A valine sat among the strands of the target, a lipid/polyisoprenoid-binding YceI-like domain-containing protein, in the company of other hydrophobic residues and several lysines.

Target sequence: MQRTLTNTSASILVIMMAMGTFSLSAQKLITKTMVVDFYSTTPIEDIKAHLEDGLGIINTASNKAVFQVKIESFEFEKALMQEHFNENYLHSVRYPKAIFSVTIEGMEDWSNQGEHAVNLVGDMLVHGVTKSINVPAIIAINQAVGMELTANFTIKPEDHGIEVPSLVVAKIAESIDIHVKATFK

Starting minibinder: MTKEEFIKAVKEIAKKAKSEDDFYNEVDEVAAIFYFDNGDDFTIEEFEEFEKEVVEKYYKEYFKQ

A model of the two together, with the target as the first chain:
């Protein structure tokens, strides 16, 4: 068994060395490779997008977390749809990020191995509009492998001020299914 | 992380970044840590405005000459 409880996450330590020390307390978990998939199902076609460079931070002492993605990181099967997504719907130059700032409710003991059903309760910023949301999630802990958070939820473009032309509405669902997988070591 | 530490980190990232993409990716990590440490003091909107201001300053100094 390794005794090195103090030297977690090289990324955090590098920042602290550059700026002085804040307490890492080994209680901040960071991922830079969070996977996000979204699905929009229509009678005519299924629309999928995928990214693998999402950022997630969890503080296990406070049960607070922040999850962030760059809108331009979403890859679509069809290049024209990706262009429209960024330029016409999300306006990613003006609103480059989506941010989910939450408290993890229902997590009692981060040392317990196995699957834990939790709720991510907080604020979702998309397209410059913040909305409160409750997202059910599963946190799976394995001391040998690490921790994995998965969640499935929906958002509505309308809730975030995203305008979809009426001619397109018949081809784009009113709500978007989102799958998130964040792996922390 | 304090405001001063965040500003300094963004400056150092800009000085060392190998590309614009490298700069933004490293800044995104530091900005999320800053927000995480100070989230009770900011709305998400206030944080986005502050981050944008600091990032634009050092982007201009190191990439737009």

Structures and effects on binding were all computed rather than measured, with each outcome reflecting a model's assessment of the predicted interface. Every trial was compared with the parent sequence, meaning the best design up to that point.

## Trial 1: Positions 29 and 48

Changing the binder's Glu29 to Gln in helix 2 and Glu48 to Arg in helix 3 lowered predicted affinity. Neither the starting design nor the variant could be placed reliably on the target, so contacts offered no explanation.

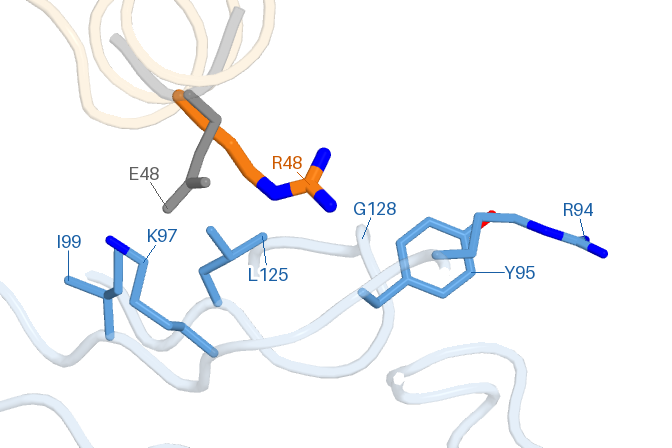
Glu48 to Arg, with the old side chain gray, the new one orange, and target residues including Arg94, Lys97 and Leu125 blue. The close-ups each come from a single predicted structure, whose polar contacts are dashed; only those that persist from model to model count as bonds in the text.

## Trial 2: Positions 37 and 40

Asp37 to Trp and Asp40 to Met, both in helix 2, had a negative predicted effect. Trading two acids for hydrophobic side chains left the binder's placement uncertain.

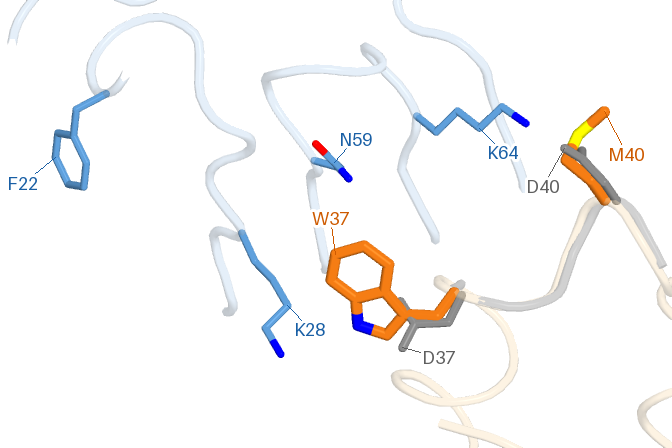
Asp37 to Trp and Asp40 to Met, with target Phe22, Lys28, Asn59 and Lys64.

## Trial 3: Positions 37 and 45

With Asp37 to Ser in helix 2 and Glu45 to Gln in helix 3, predicted affinity fell. There was still no dependable pose, although removing negative charge may have been unhelpful against a lysine-rich surface.

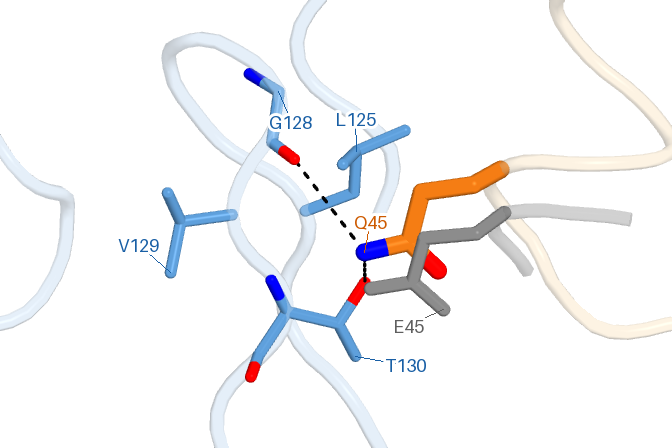
Glu45 to Gln, with target Leu125, Val129 and Thr130.

## Trial 4: Positions 4 and 29

Glu4 to Ala in helix 1 came with Glu29 to Asp, and the predicted effect was negative. Without a trustworthy pose, the cause stayed unclear. The starting design remained the parent sequence.

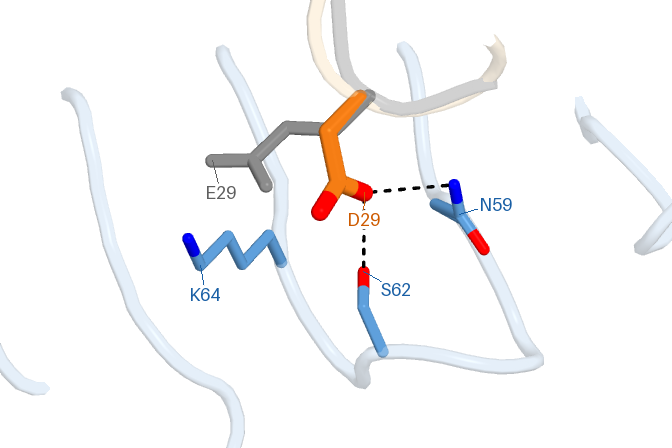
Glu29 to Asp, with the old binder laid onto the new pose beside target Asn59, Ser62 and Lys64.

## Trial 5: Positions 33 and 48

Changing Ile33 to Glu in helix 2 and Glu48 to Asn raised predicted affinity. The binder now took a defined position, with Glu33 forming a salt bridge to target Lys28 and Asn48 resting against target Leu125. The charge pair plausibly helped orient it, but neither change was tested alone. Both entered the parent sequence.

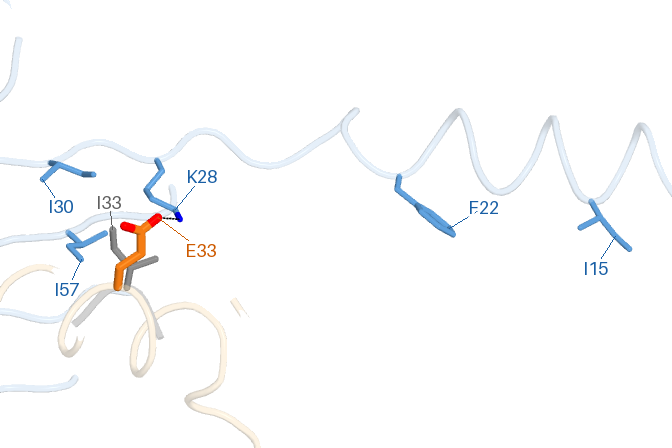
Ile33 to Glu, with target Lys28, Ile30 and Ile57.

## Trial 6: Positions 40 and 44

Asp40 to Asn, together with Ile44 to Leu in helix 3, left predicted affinity about the same. At position 40, a salt bridge to target Lys64 became a hydrogen bond. Leu44 still met target Ile99 and Leu125, while exchanging Thr130 for Ser101 and Asp123. These conservative changes seemed to preserve enough of the old chemistry, but were not kept.

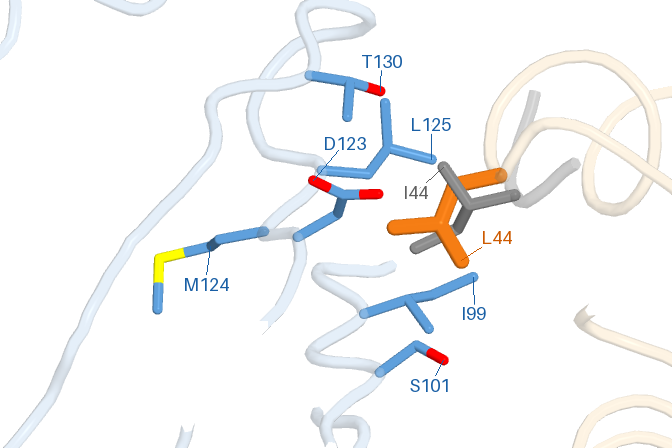
Ile44 to Leu, with target Ile99, Ser101, Asp123, Leu125 and Thr130.

## Trial 7: Position 32

After the single change of Ala32 to Leu in helix 2, predicted affinity rose sharply. Alanine had only grazed target Ile57 and Gln68, whereas leucine settled against both and also reached Leu55 and Val66. The larger side chain probably buried a hydrophobic patch that a methyl group could not cover. Leu32 joined the parent sequence.

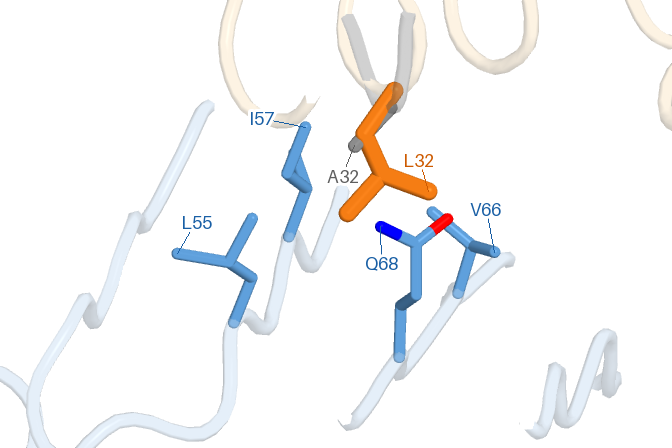
Ala32 to Leu, with target Leu55, Ile57, Val66 and Gln68.

## Trial 8: Positions 32 and 51

Leu32 to Met, paired with Glu51 to Trp in helix 3, had a strongly negative predicted effect. Methionine retained leucine's target partners and added Gly56 and Phe67. Trp51 lay against target Lys97, where glutamate had made a salt bridge. The lost charge pair, methionine's greater flexibility, or both could have been responsible. Touching more residues was no guarantee of improvement.

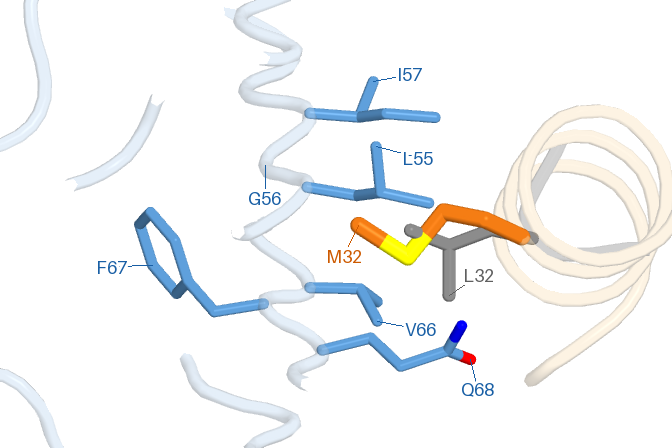
Leu32 to Met, with target Leu55, Gly56, Ile57, Val66, Phe67 and Gln68.

## Trial 9: Position 29

When Glu29 to Gln was made alone, predicted affinity fell. Glutamate had leaned on target Lys32 and Leu55 and formed a salt bridge with the lysine, while glutamine merely brushed Ile30 and Leu55. Elsewhere, binder Leu32 gained contact with target Gly56, but Glu33 lost its bridge to target Lys28. Since glutamine is similar in size to glutamate, the charge was probably what mattered.

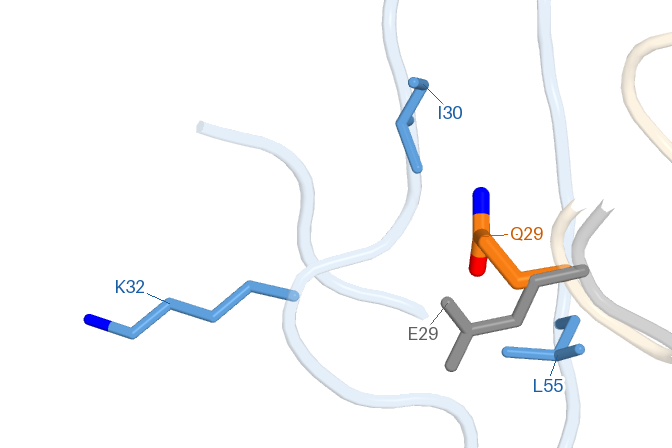
Glu29 to Gln, with target Ile30, Lys32 and Leu55.

## Trial 10: Positions 29 and 33

Combining Glu29 to Gln with Glu33 to Met made predicted affinity fall steeply. Gln29 touched target Leu55, Met33 lay against target Lys28 and Ile57, and Leu32 again reached target Gly56. However, both glutamates' salt bridges were gone. The drop exceeded that for Gln29 alone, suggesting that hydrophobic contact was a poor substitute for an acid at position 33.

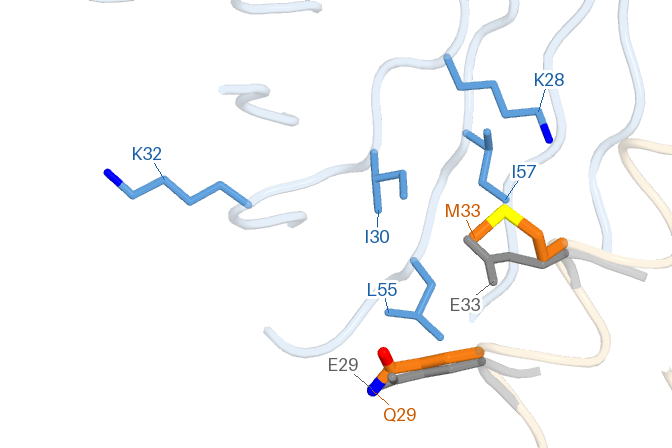
Glu33 to Met and Glu29 to Gln, with target Lys28, Lys32, Leu55 and Ile57.

## Trial 11: Positions 40 and 47

For Asp40 to Pro with Phe47 to Glu in helix 3, the predicted effect was negative. Asp40 had paired with target Lys64 and Phe47 had covered target Ile99, but neither replacement held a lasting contact. Binder Asp28 gained a salt bridge to target Lys70, while Glu29 let go of target Lys32 and Tyr35 lost its packing against target Ser101. Proline may have disturbed helix 2, and glutamate was probably a poor partner for isoleucine.

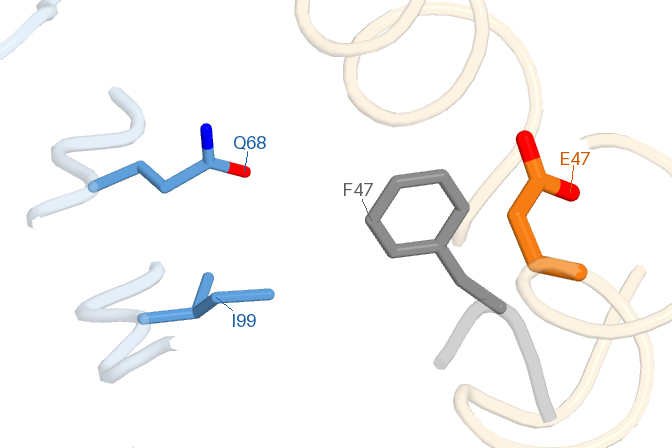
Phe47 to Glu, with target Gln68 and Ile99.

## Trial 12: Position 35

Tyr35 to Ile in helix 2 lowered predicted affinity. Tyrosine had rested on target Val66 and Ser101 and hydrogen-bonded to the serine. Isoleucine met Val66 and Ile99 but had no hydroxyl for that bond, a likely cost. Binder Lys52 also came close to the similarly charged target Arg94. A new backbone hydrogen bond between Asp28 and target Gln68, and contact between Leu32 and target Gly56, apparently did not compensate.

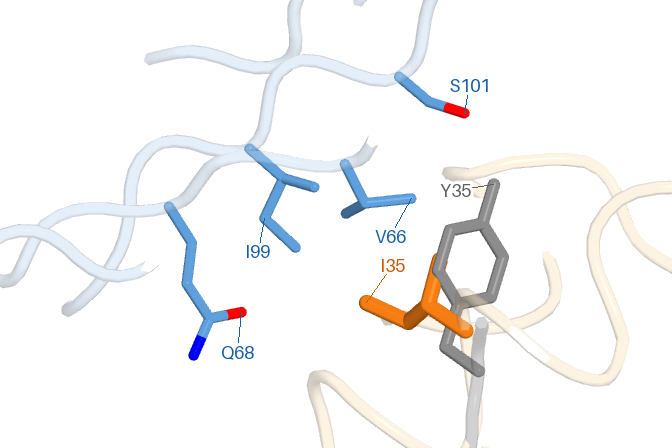
Tyr35 to Ile, with target Val66, Gln68, Ile99 and Ser101.

## Trial 13: Positions 28 and 45

With Asp28 to Glu in helix 2 and Glu45 to Asn, predicted affinity fell. The longer acid at position 28 moved its salt bridge from target Lys97 to Lys70, touched Leu55 and hydrogen-bonded to Gln68. Position 45 kept its hydrogen bond to target Thr130. These contacts did not readily explain the decline.

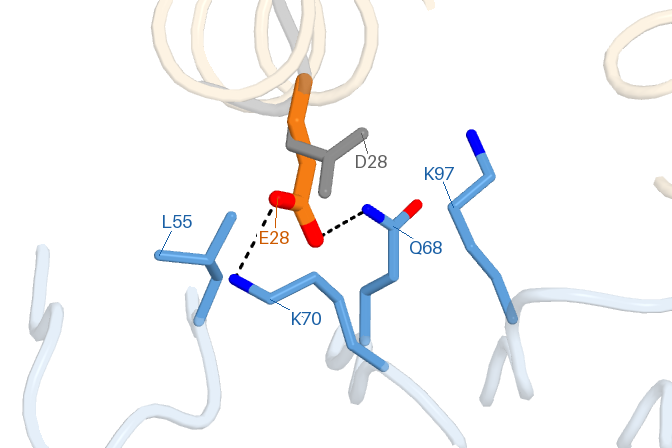
Asp28 to Glu, with target Leu55, Gln68, Lys70 and Lys97.

## Trial 14: Positions 32 and 45

Leu32 to Asp and Glu45 to Pro had a large negative predicted effect. Leu32 had covered the target's hydrophobic patch and Glu45 had bonded to target Thr130, but the variant could no longer be placed reliably. Burying a charge and putting proline in a helix are both usually costly, and either could have undone the interface.

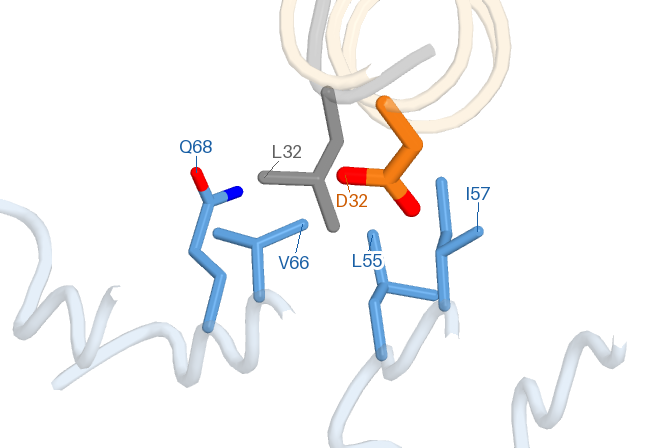
Leu32 to Asp, with the variant laid onto the earlier design's pose beside target Leu55, Ile57, Val66 and Gln68.

## Trial 15: Positions 36 and 39

Phe36 to Gln and Gly39 to Gln, both in helix 2, had a large positive predicted effect. Gln36 retained phenylalanine's contacts with target Ile57, Asn59 and Val66, giving up Lys28 and Ile58. Gly39 had made no lasting contact, whereas Gln39 lay against target Lys64 and Val66 and hydrogen-bonded to Ser101 and the backbone of Ala65 and Val102.

An amide can both donate and accept hydrogen bonds, so this network was a plausible source of the gain, though the two changes were never separated. Both were carried into the parent sequence.

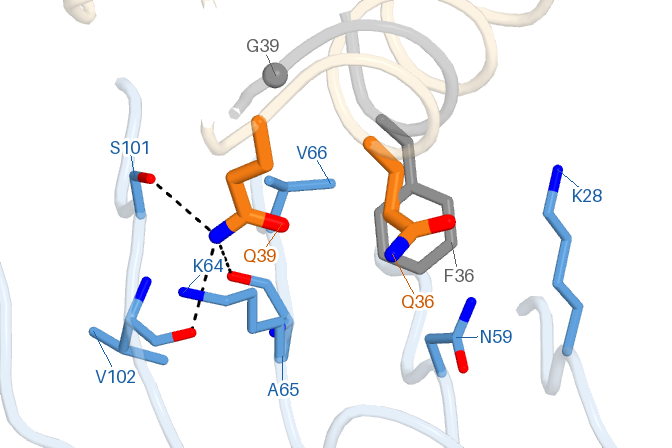
Phe36 to Gln and Gly39 to Gln, with target Asn59, Lys64, Ala65, Val66, Ser101 and Val102.

## Trial 16: Position 35 revisited

Tyr35 to Ile was repeated in the new parent sequence, and predicted affinity fell sharply. Isoleucine kept target Val66 but lost Ser101. Binder Glu29 also parted from target Lys32, and Phe47 from target Ile99. In return, Gln36 bonded to the backbone of target Ile57 and Lys64, and Leu32 reached target Gly56. Losses in two backgrounds suggested that tyrosine's reach and hydroxyl suited this spot.

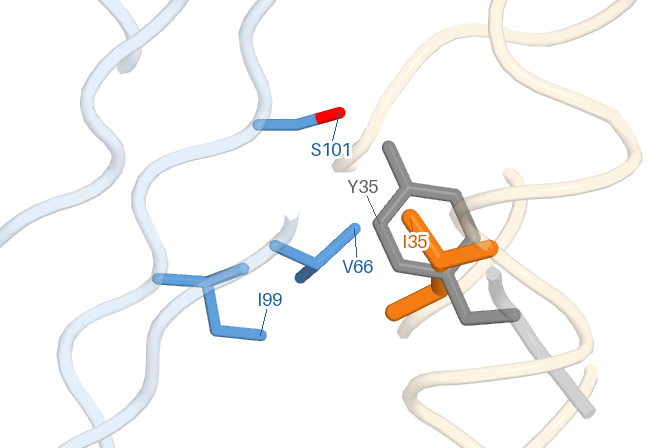
Tyr35 to Ile, with target Val66, Ile99 and Ser101.

## Trial 17: Position 11

For Lys11 to Glu in helix 1, the predicted effect was essentially neutral. Neither side chain consistently touched the target, which probably explained why reversing the charge mattered so little. The change was not retained.

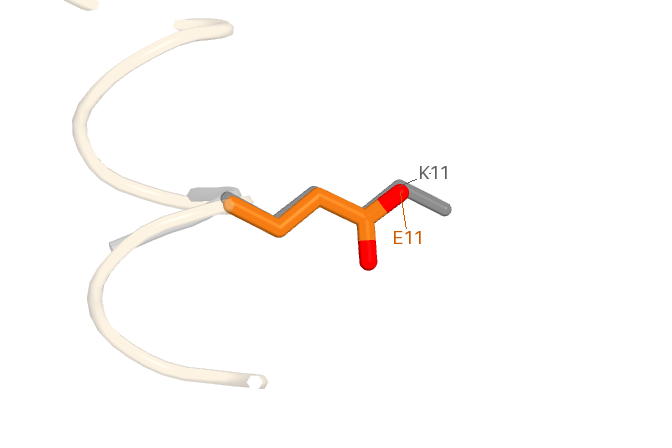
Lys11 to Glu, with no target residue close enough to be drawn.

## The resulting design

The best design came from trial 15 and carried Ala32 to Leu, Ile33 to Glu, Phe36 to Gln, Gly39 to Gln and Glu48 to Asn. Its predicted affinity was far above that of the start, and its interface was modelled with confidence.

Final sequence: MTKEEFIKAVKEIAKKAKSEDDFYNEVDEVALEFYQDNQDDFTIEEFNEFEKEVVEKYYKEYFKQ

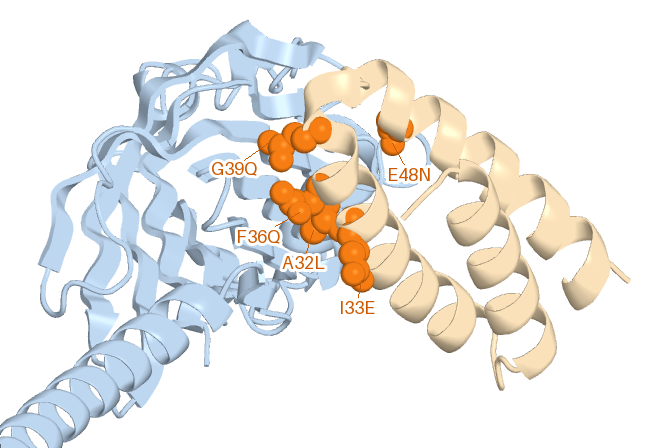
The whole final complex, with the target pale blue, the binder pale orange and side chains that differ from the start as orange spheres.

## What the predictions favored

The predictions favored a binder whose helix 2 covered the strands around target Val66. Single changes gave the clearest support to leucine at position 32 for the hydrophobic patch, tyrosine at 35 for target Val66 and Ser101, and glutamate at 29 for target Lys32. Glutamines at 36 and 39 were favored as a pair. From helix 3, Ile44 and Phe47 added hydrophobic cover over target Ile99.

Around this center, the preferred design met the target's lysines with acids: Glu33 and Asp37 with Lys28, Asp40 with Lys64, and Asp28 and Glu51 with Lys97. Not every pair appeared essential, since Asn40 was tolerated alongside Leu44.

The predictions argued against neutralizing Glu29, especially together with Glu33, and against replacing Tyr35 with isoleucine. Less certainly, because the changes came in pairs, they also disfavored acids at hydrophobic positions 32 and 47, Met32 combined with Trp51, and prolines in the contacting helices.